How does a protein grip a surface where greasy side chains lie right beside charged ones? The site considered here, on a putative pterin-4-alpha-carbinolamine dehydratase from Gordonia, combined a helix and a neighbouring strand, both mixing hydrophobic and acidic residues. Burying the first kind is generally favourable, whereas burying the second without a partner is costly.

The target sequence: MMGDGSSTAGWTATPGGLVARFRTRTMVRGLEFVTRVVAAAEAANHHPDIDFRYGSVVLTLITHDAGDEITELDHRLAREISTIASGLDLLS

The starting binder, a nanobody: QVKLQESGGGLVQPGESLTLSCAVSVRVSSNFILGWYRQAPGKQREMVASILSNGVALYLDSVKGRFTVSRDNTKNTVKLQMNSLKPEDTAIYYCNALEFRSSRVYLYWGQGTQVTVSS

Backbone model:
């Protein structure tokens, strides 16, 4: 079993899903981040809603097939996305 | 509606090269990221290479130095040069586009082209 990895740290549970905001600062960093997030979503066959702005990205994870509830699929992908963000120095 | 059509797949021997090409049915502009994913039997689909409008390319670690992605916005094409092919590169290769529009990201796929590397 893992240590206390808080891969969901920085994600907030809301009625609309598990939500996180990533400050990317530049367009190019945002494009790379989203490209890698999409790659992870394809590998997991589970996709976030992506709100892409200059300098920031907001991601929302929810499982529609479970009646629009937050499930382990959402938490697992959130942890992977946090790992991607860490590798790109985007965690704040 | 964005349509993607791959070509260039086939059967090759280890160490040989192939070039995959993908035609995009619309004008590709700075709001598109183009690239290639692959899926081998029993495995998940994985990003192989993606290229931004400014020419910055992202690669799967296992293909770096062997594969090169390029795009031609005049011809609305993206290409994948695959050198030093290995049996583990055997997969269906999919052309892929991400379109950034109105703060949303739209994902498009081609039908796929088979690449088989065998001795």
């Amino acid at each position: 079993m893992m240590g206390d990895g808080s891969s969901t740290a920085g994600w907030t549970a809301t009625p609309g899903g598990l939500v996180a905001r990533f400050r990317t600062r530049t367009m190019v960093r945002g494009l790379e981040f989203v490209t890698r997030v999409v790659a992870a979503a394809e590998a997991a066959n589970h996709h976030p809603d992506i709100d892409f702005r200059y300098g920031s990205v907001v991601l929302t994870l929810i499982t529609h097939d479970a009646g629009d509830e937050i499930t382990e699929l959402d938490h697992r992908l959130a942890r992977e996305i946090s790992t991607i963000a860490s590798g790109l120095d985007l965690l704040s | 509606q964005v349509k993607l059509q791959e070509s260039g797949g086939g059967l090759v021997q280890p160490g040989e090269s192939l070039t995959l090409s993908c035609a995009v049915s619309v004008r590709v502009s700075s709001n598109f990221i183009l690239g290639w994913y692959r899926q081998a039997p029993g495995k998940q689909r994985e990003m192989v290479a993606s290229i931004l409008s400014n020419g910055v390319a992202l690669y799967l670690d296992s293909v770096k130095g062997r594969f090169t992605v390029s795009r031609d916005n005049t011809k609305n094409t993206v290409k994948l040069q695959m050198n030093s092919l290995k049996p583990e590169d055997t997969a269906i290769y999919y052309c892929n586009a991400l379109e950034f529009r109105s703060s949303r990201v739209y994902l498009y796929w081609g039908q796929g082209t088979q690449v088989t590397v065998s001795s």

Numbering ran sequentially along each chain, with no antibody scheme. Nothing was measured in a laboratory: all structures and all outcomes were computed. Each trial was compared with the reference, the best design up to that point, initially the starting nanobody.

Trial 1 made the change L98→W in the binder's CDR3, and predicted binding was far weaker. The leucine had rested against T35 and V38 on the target helix, while the variant could not be placed with confidence. The indole was probably too bulky for that space.

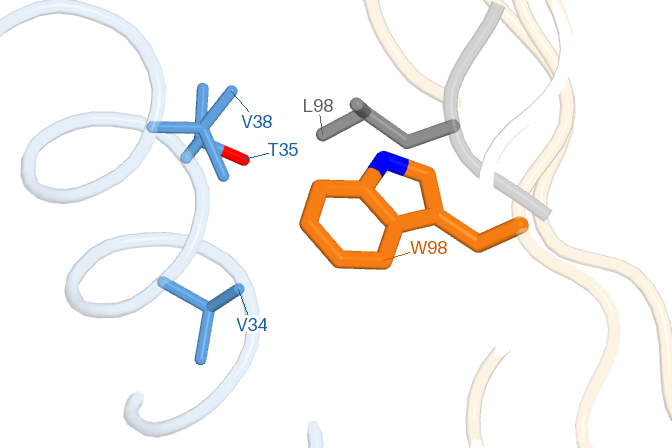
L98→W near target V34, T35 and V38, with the old side chain gray, the new one orange and target residues blue. These views use one predicted model apiece and draw its polar contacts as dashes; a bond that most other predictions lack is treated as absent in the text.

In trial 2, L58→K in CDR2 had a strongly negative predicted effect. The leucine had lain against target E32 and T35. Lysine might in principle have paired with the glutamate, but no reliable pose emerged, suggesting that a charge was a poor substitute for nonpolar packing.

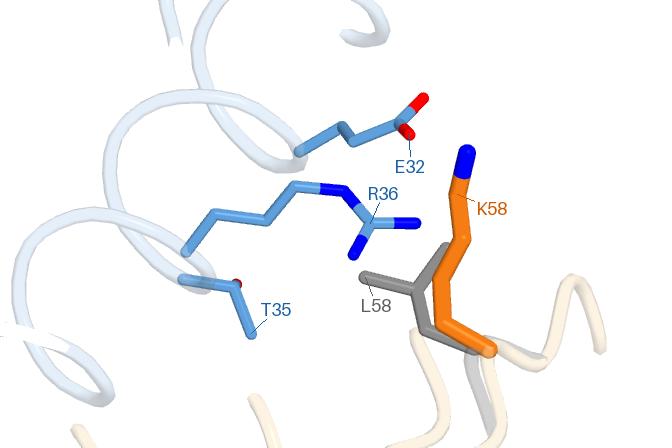
L58→K laid onto the earlier pose, beside target E32, T35 and R36.

With L98→V in trial 3, the nanobody was predicted to bind worse. Valine, one carbon shorter, lost the leucine's hold on target T35 and V38 and made no consistent contact. Apparently this position needed reach as well as a limit on bulk.

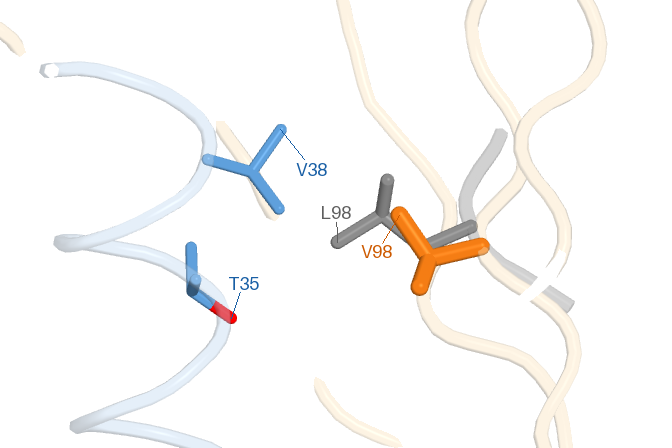
L98→V with target T35 and V38.

Trial 4 introduced S103→F in CDR3, and predicted affinity rose. The backbone hydrogen bond to the backbone of target F52 survived, and the new ring also packed against target R53. That added surface plausibly explained the gain, and the variant became the reference.

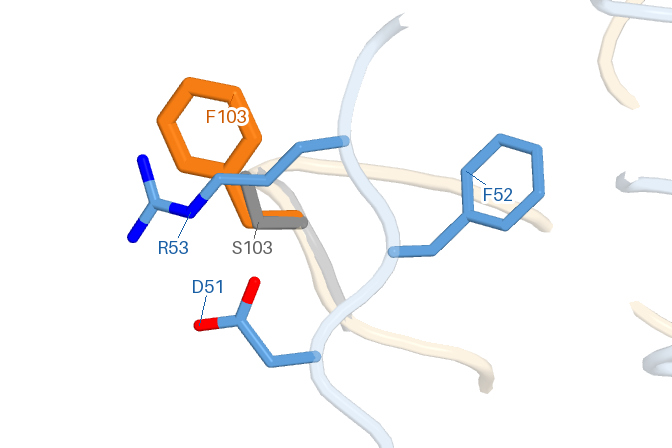
S103→F with target D51, F52 and R53.

Trial 5, L58→A, gave what was expected to be a much weaker binder. In the reference, the leucine touched target E32, T35 and R36; with only a methyl group there, the binding arrangement became uncertain. This pose seemed to lean on the longer side chain.

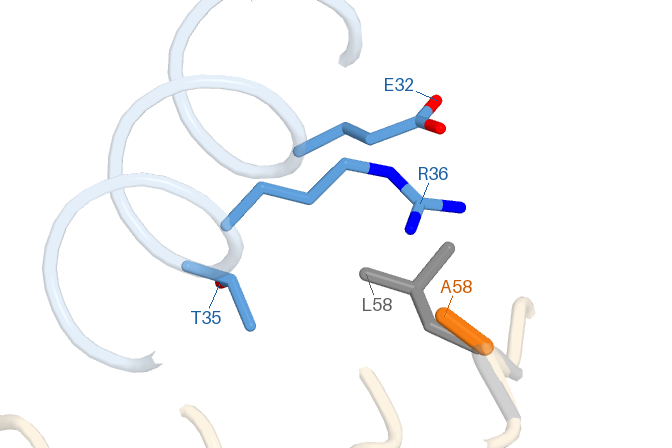
L58→A laid onto the earlier pose, beside target E32, T35 and R36.

After V105→T in CDR3, in trial 6, predicted affinity fell sharply. Valine had touched both V34 on the target helix and I50 on the strand, whereas threonine retained only I50. The two side chains have nearly the same shape, so the likely cost was placing a hydroxyl among hydrocarbons.

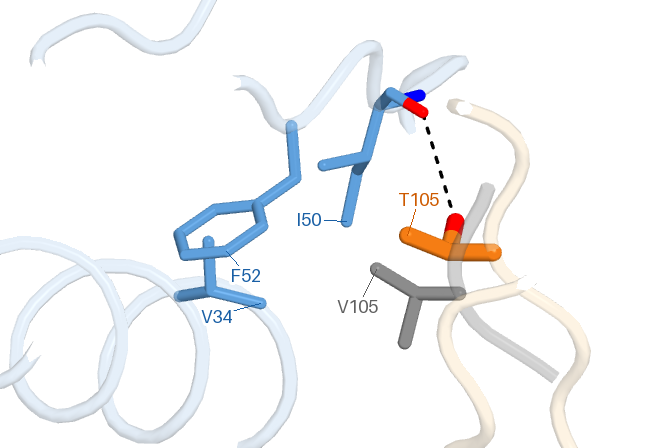
V105→T with target V34, I50 and F52.

Trial 7 tested V56→I in CDR2, which left predicted binding essentially unchanged. Valine had made no lasting contact, and isoleucine merely grazed target V28, presumably too lightly to matter. The reference kept its valine.

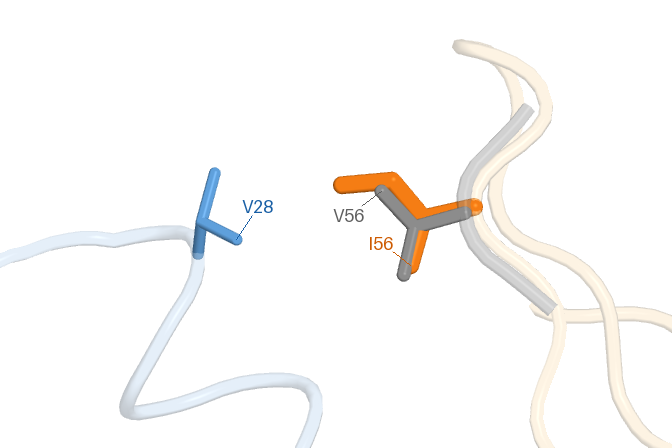
V56→I with target V28.

Trial 8 combined F103→I and L107→V in CDR3, and the pair was predicted to bind better. The nanobody shifted on the target. Residue 103 had packed against target R53 and hydrogen-bonded to F52; as isoleucine it lay along D49, I50 and D51, and its backbone bond moved to I50. Residue 107 traded target V38 for E42.

Elsewhere, binder I33 gained contact with target F52, binder S50 with target L31, and binder L52 with target M27. In the framework, Y37 lost its packing on target A39 and E42, and Q44 left target A43. The new seating may have covered the hydrophobic patch better, though neither change could be credited alone. Both entered the reference.

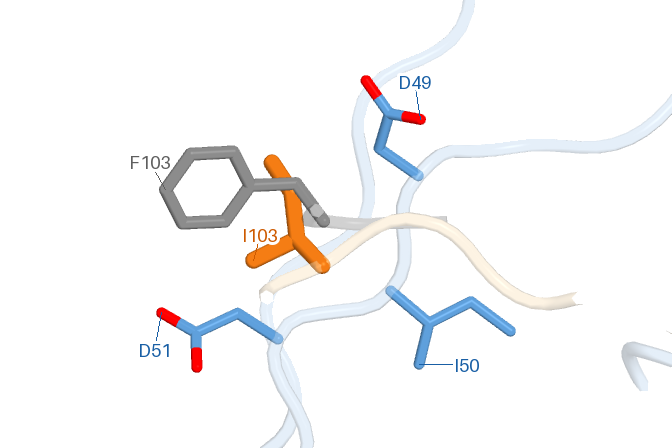
F103→I with target D49, I50 and D51, the old binder laid onto the new pose.

Trial 9 returned to L58→A, and predicted affinity stayed about level. Alanine touched target L31 and E32 just as leucine now did, while binder Y37 gained a hydrogen bond to the backbone of target T35 and binder S50 packed on that same residue. The contrast with trial 5 suggested that the value of a side chain depended on the pose. Leucine was retained.

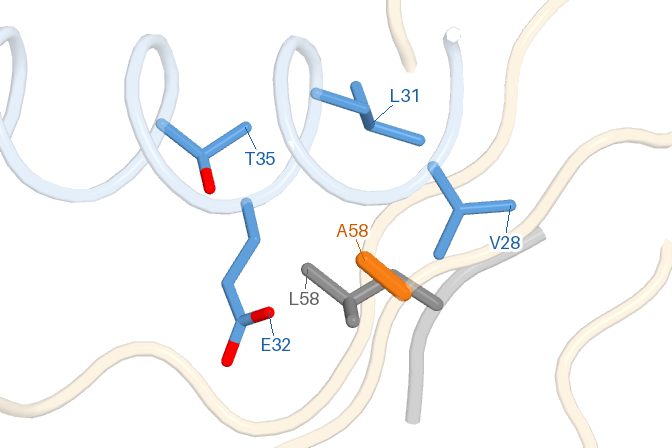
L58→A with target V28, L31, E32 and T35.

Trial 10 repeated V56→I, and the predicted effect was negative. Valine by now sat against target V28, and isoleucine reached M27 as well. The extra contact did not explain the loss, although a position that had moved closer to the helix may have had less room to spare.

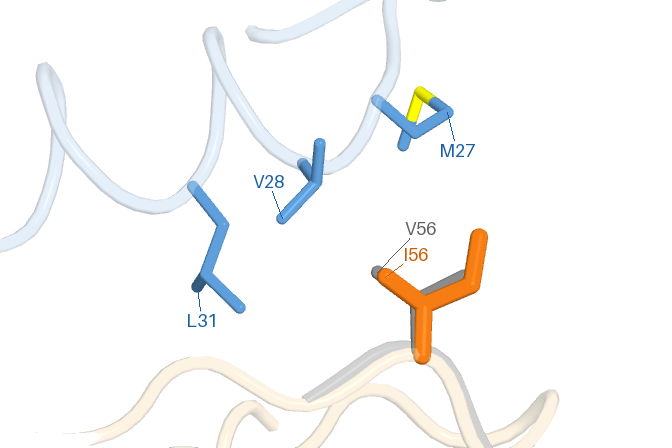
V56→I with target M27, V28 and L31.

In trial 11, R104→Y in CDR3 made predicted binding much weaker. Arginine had formed a salt bridge with target D49, and the tyrosine variant had no dependable pose. A neutral ring cannot balance a carboxylate's charge, so the lost ion pair was the likely cause.

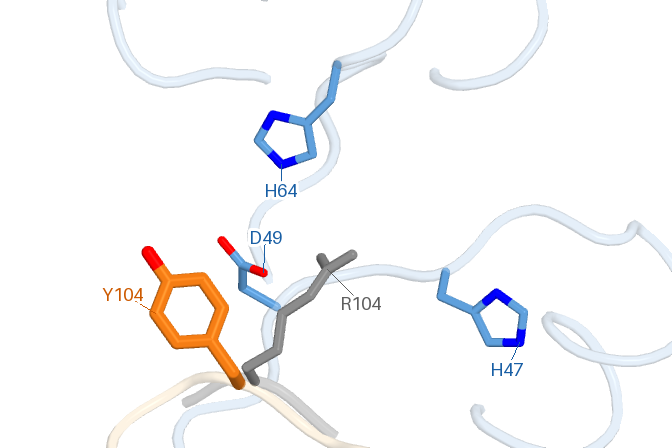
R104→Y with target H47, D49 and H64.

Trial 12 brought L98→I, for which the predicted effect was positive. Both isomers packed on target V38, so the contacts alone did not account for the difference. Isoleucine may have fitted more snugly by branching nearer the backbone while keeping a carbon that valine lacks. This design became the reference.

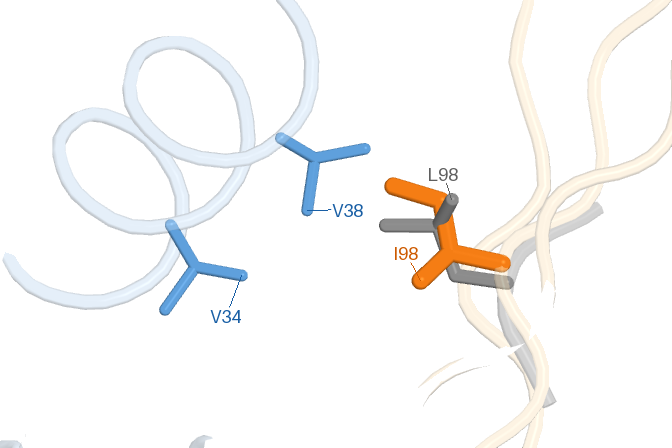
L98→I with target V34 and V38.

With V105→F in trial 13, the nanobody was predicted to bind about as well as before. The ring kept valine's contact with target I50 and added V38, H47 and P48. However, binder V107 lost its contact with target V38, and binder W109 its hydrogen bond to target E42. Gains and losses apparently cancelled, and valine stayed.

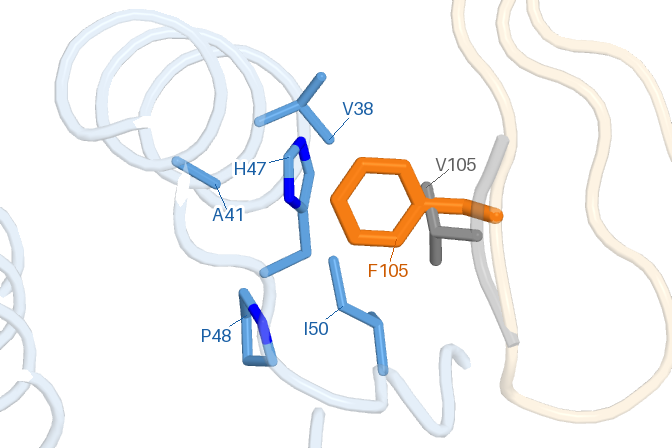
V105→F with target V38, A41, H47, P48 and I50.

Trial 14 paired S50→Q in CDR2 with R104→L, and predicted affinity dropped steeply. Serine had touched target L31; glutamine instead packed against and hydrogen-bonded to target T35. Leucine only brushed target D49, where arginine had made its salt bridge. That loss echoed trial 11, but the two changes could not be separated.

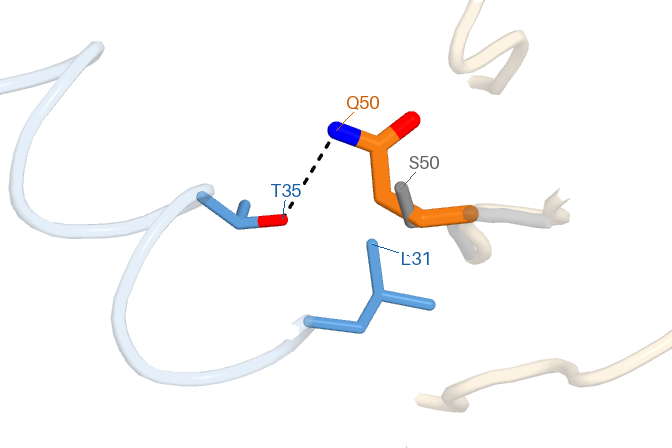
S50→Q with target L31 and T35.

Trial 15, L58→P together with V105→K, was predicted to bind far worse. The original residues had packed on target L31 and E32 and on target I50, respectively, and the variant could not be docked convincingly. Proline may have distorted the backbone, or lysine may have brought charge into a nonpolar contact.

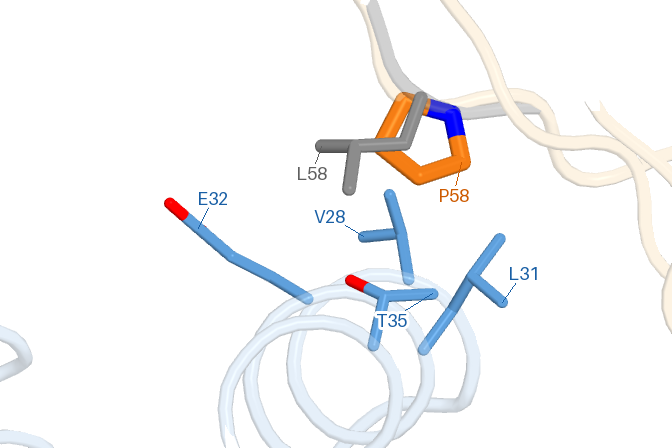
L58→P laid onto the earlier pose, beside target V28, L31, E32 and T35.

In trial 16, I51→L in CDR2 and I98→V produced what was expected to be a far weaker binder. I51 had scarcely reached target L31, while I98 had rested on target V38; afterwards the pose was unresolved. Shortening residue 98 had also been unfavourable in trial 3, though the change at 51 could have contributed.

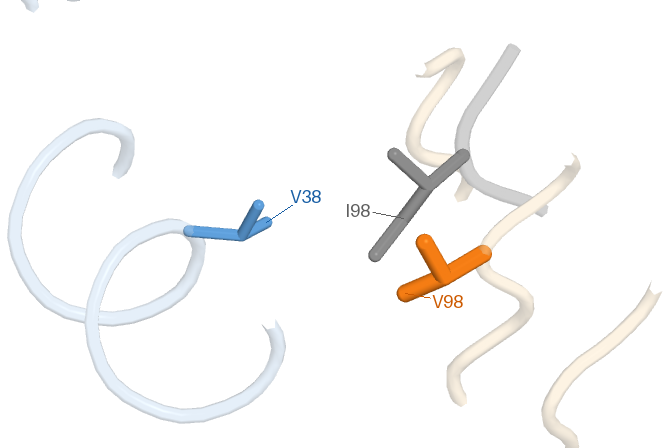
I98→V with target V38.

For trial 17, S50→E and L52→H in CDR2, the predicted effect was heavily negative. Binder S50 had touched target L31, and binder L52 had nestled against target M27, L31 and F52. No trustworthy pose remained. Either a carboxylate or a polar ring could have been costly against so greasy a patch.

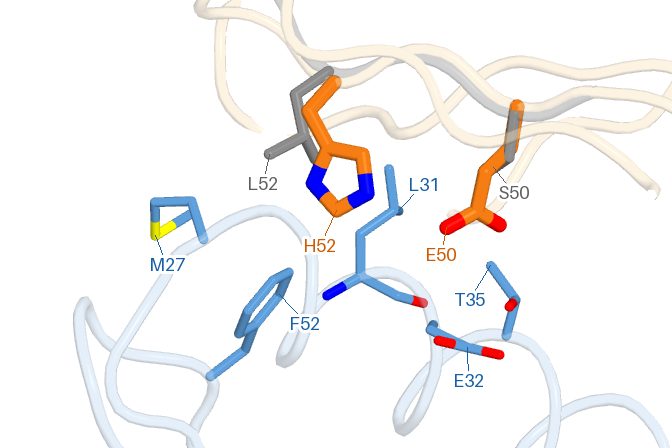
L52→H and S50→E laid onto the earlier pose, beside target M27, L31, E32, T35 and F52.

Trial 18 made S102→A in CDR3, with no appreciable change in predicted affinity. Serine and alanine each only skimmed target I50, so the hydroxyl seemed to contribute little. The change was not kept.

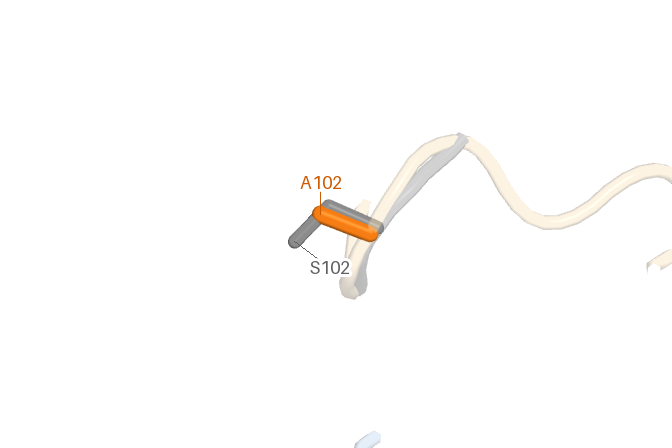
S102→A, with no target residue close enough to be drawn.

The best design overall was the one from trial 12, carrying L98→I, S103→I and L107→V. It had a confidently modelled interface and was predicted to bind far better than the starting nanobody.

Its sequence: QVKLQESGGGLVQPGESLTLSCAVSVRVSSNFILGWYRQAPGKQREMVASILSNGVALYLDSVKGRFTVSRDNTKNTVKLQMNSLKPEDTAIYYCNAIEFRSIRVYVYWGQGTQVTVSS

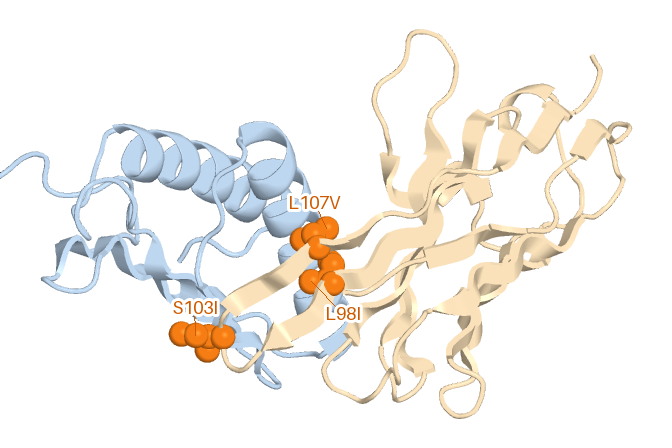
The final complex, with the target pale blue, the binder pale orange and side chains that differ from the start as orange spheres.

Taken together, the predictions favoured a largely hydrophobic binder surface with a few well-placed polar links. Along the strand, binder I103 supplied packing and a backbone hydrogen bond to target I50, and the positive charge of binder R104 met target D49. Binder F100 and V105 also covered target I50; position 105 accepted phenylalanine but fared badly with threonine. Opposite target V38, position 98 did best with a medium aliphatic side chain, preferably isoleucine, while binder V107 and W109 reached target E42. At the other end, binder I33, L52, V56 and L58 covered the patch formed by target M27, V28, L31 and F52, with small S50 alongside, and position 58 tolerated alanine only in the later pose.

The predictions argued against removing the charge at binder position 104, using tryptophan or valine at 98, enlarging 56 in the final pose, and setting polar or charged groups against the hydrophobic patch. Additional contacts alone did not guarantee stronger predicted binding.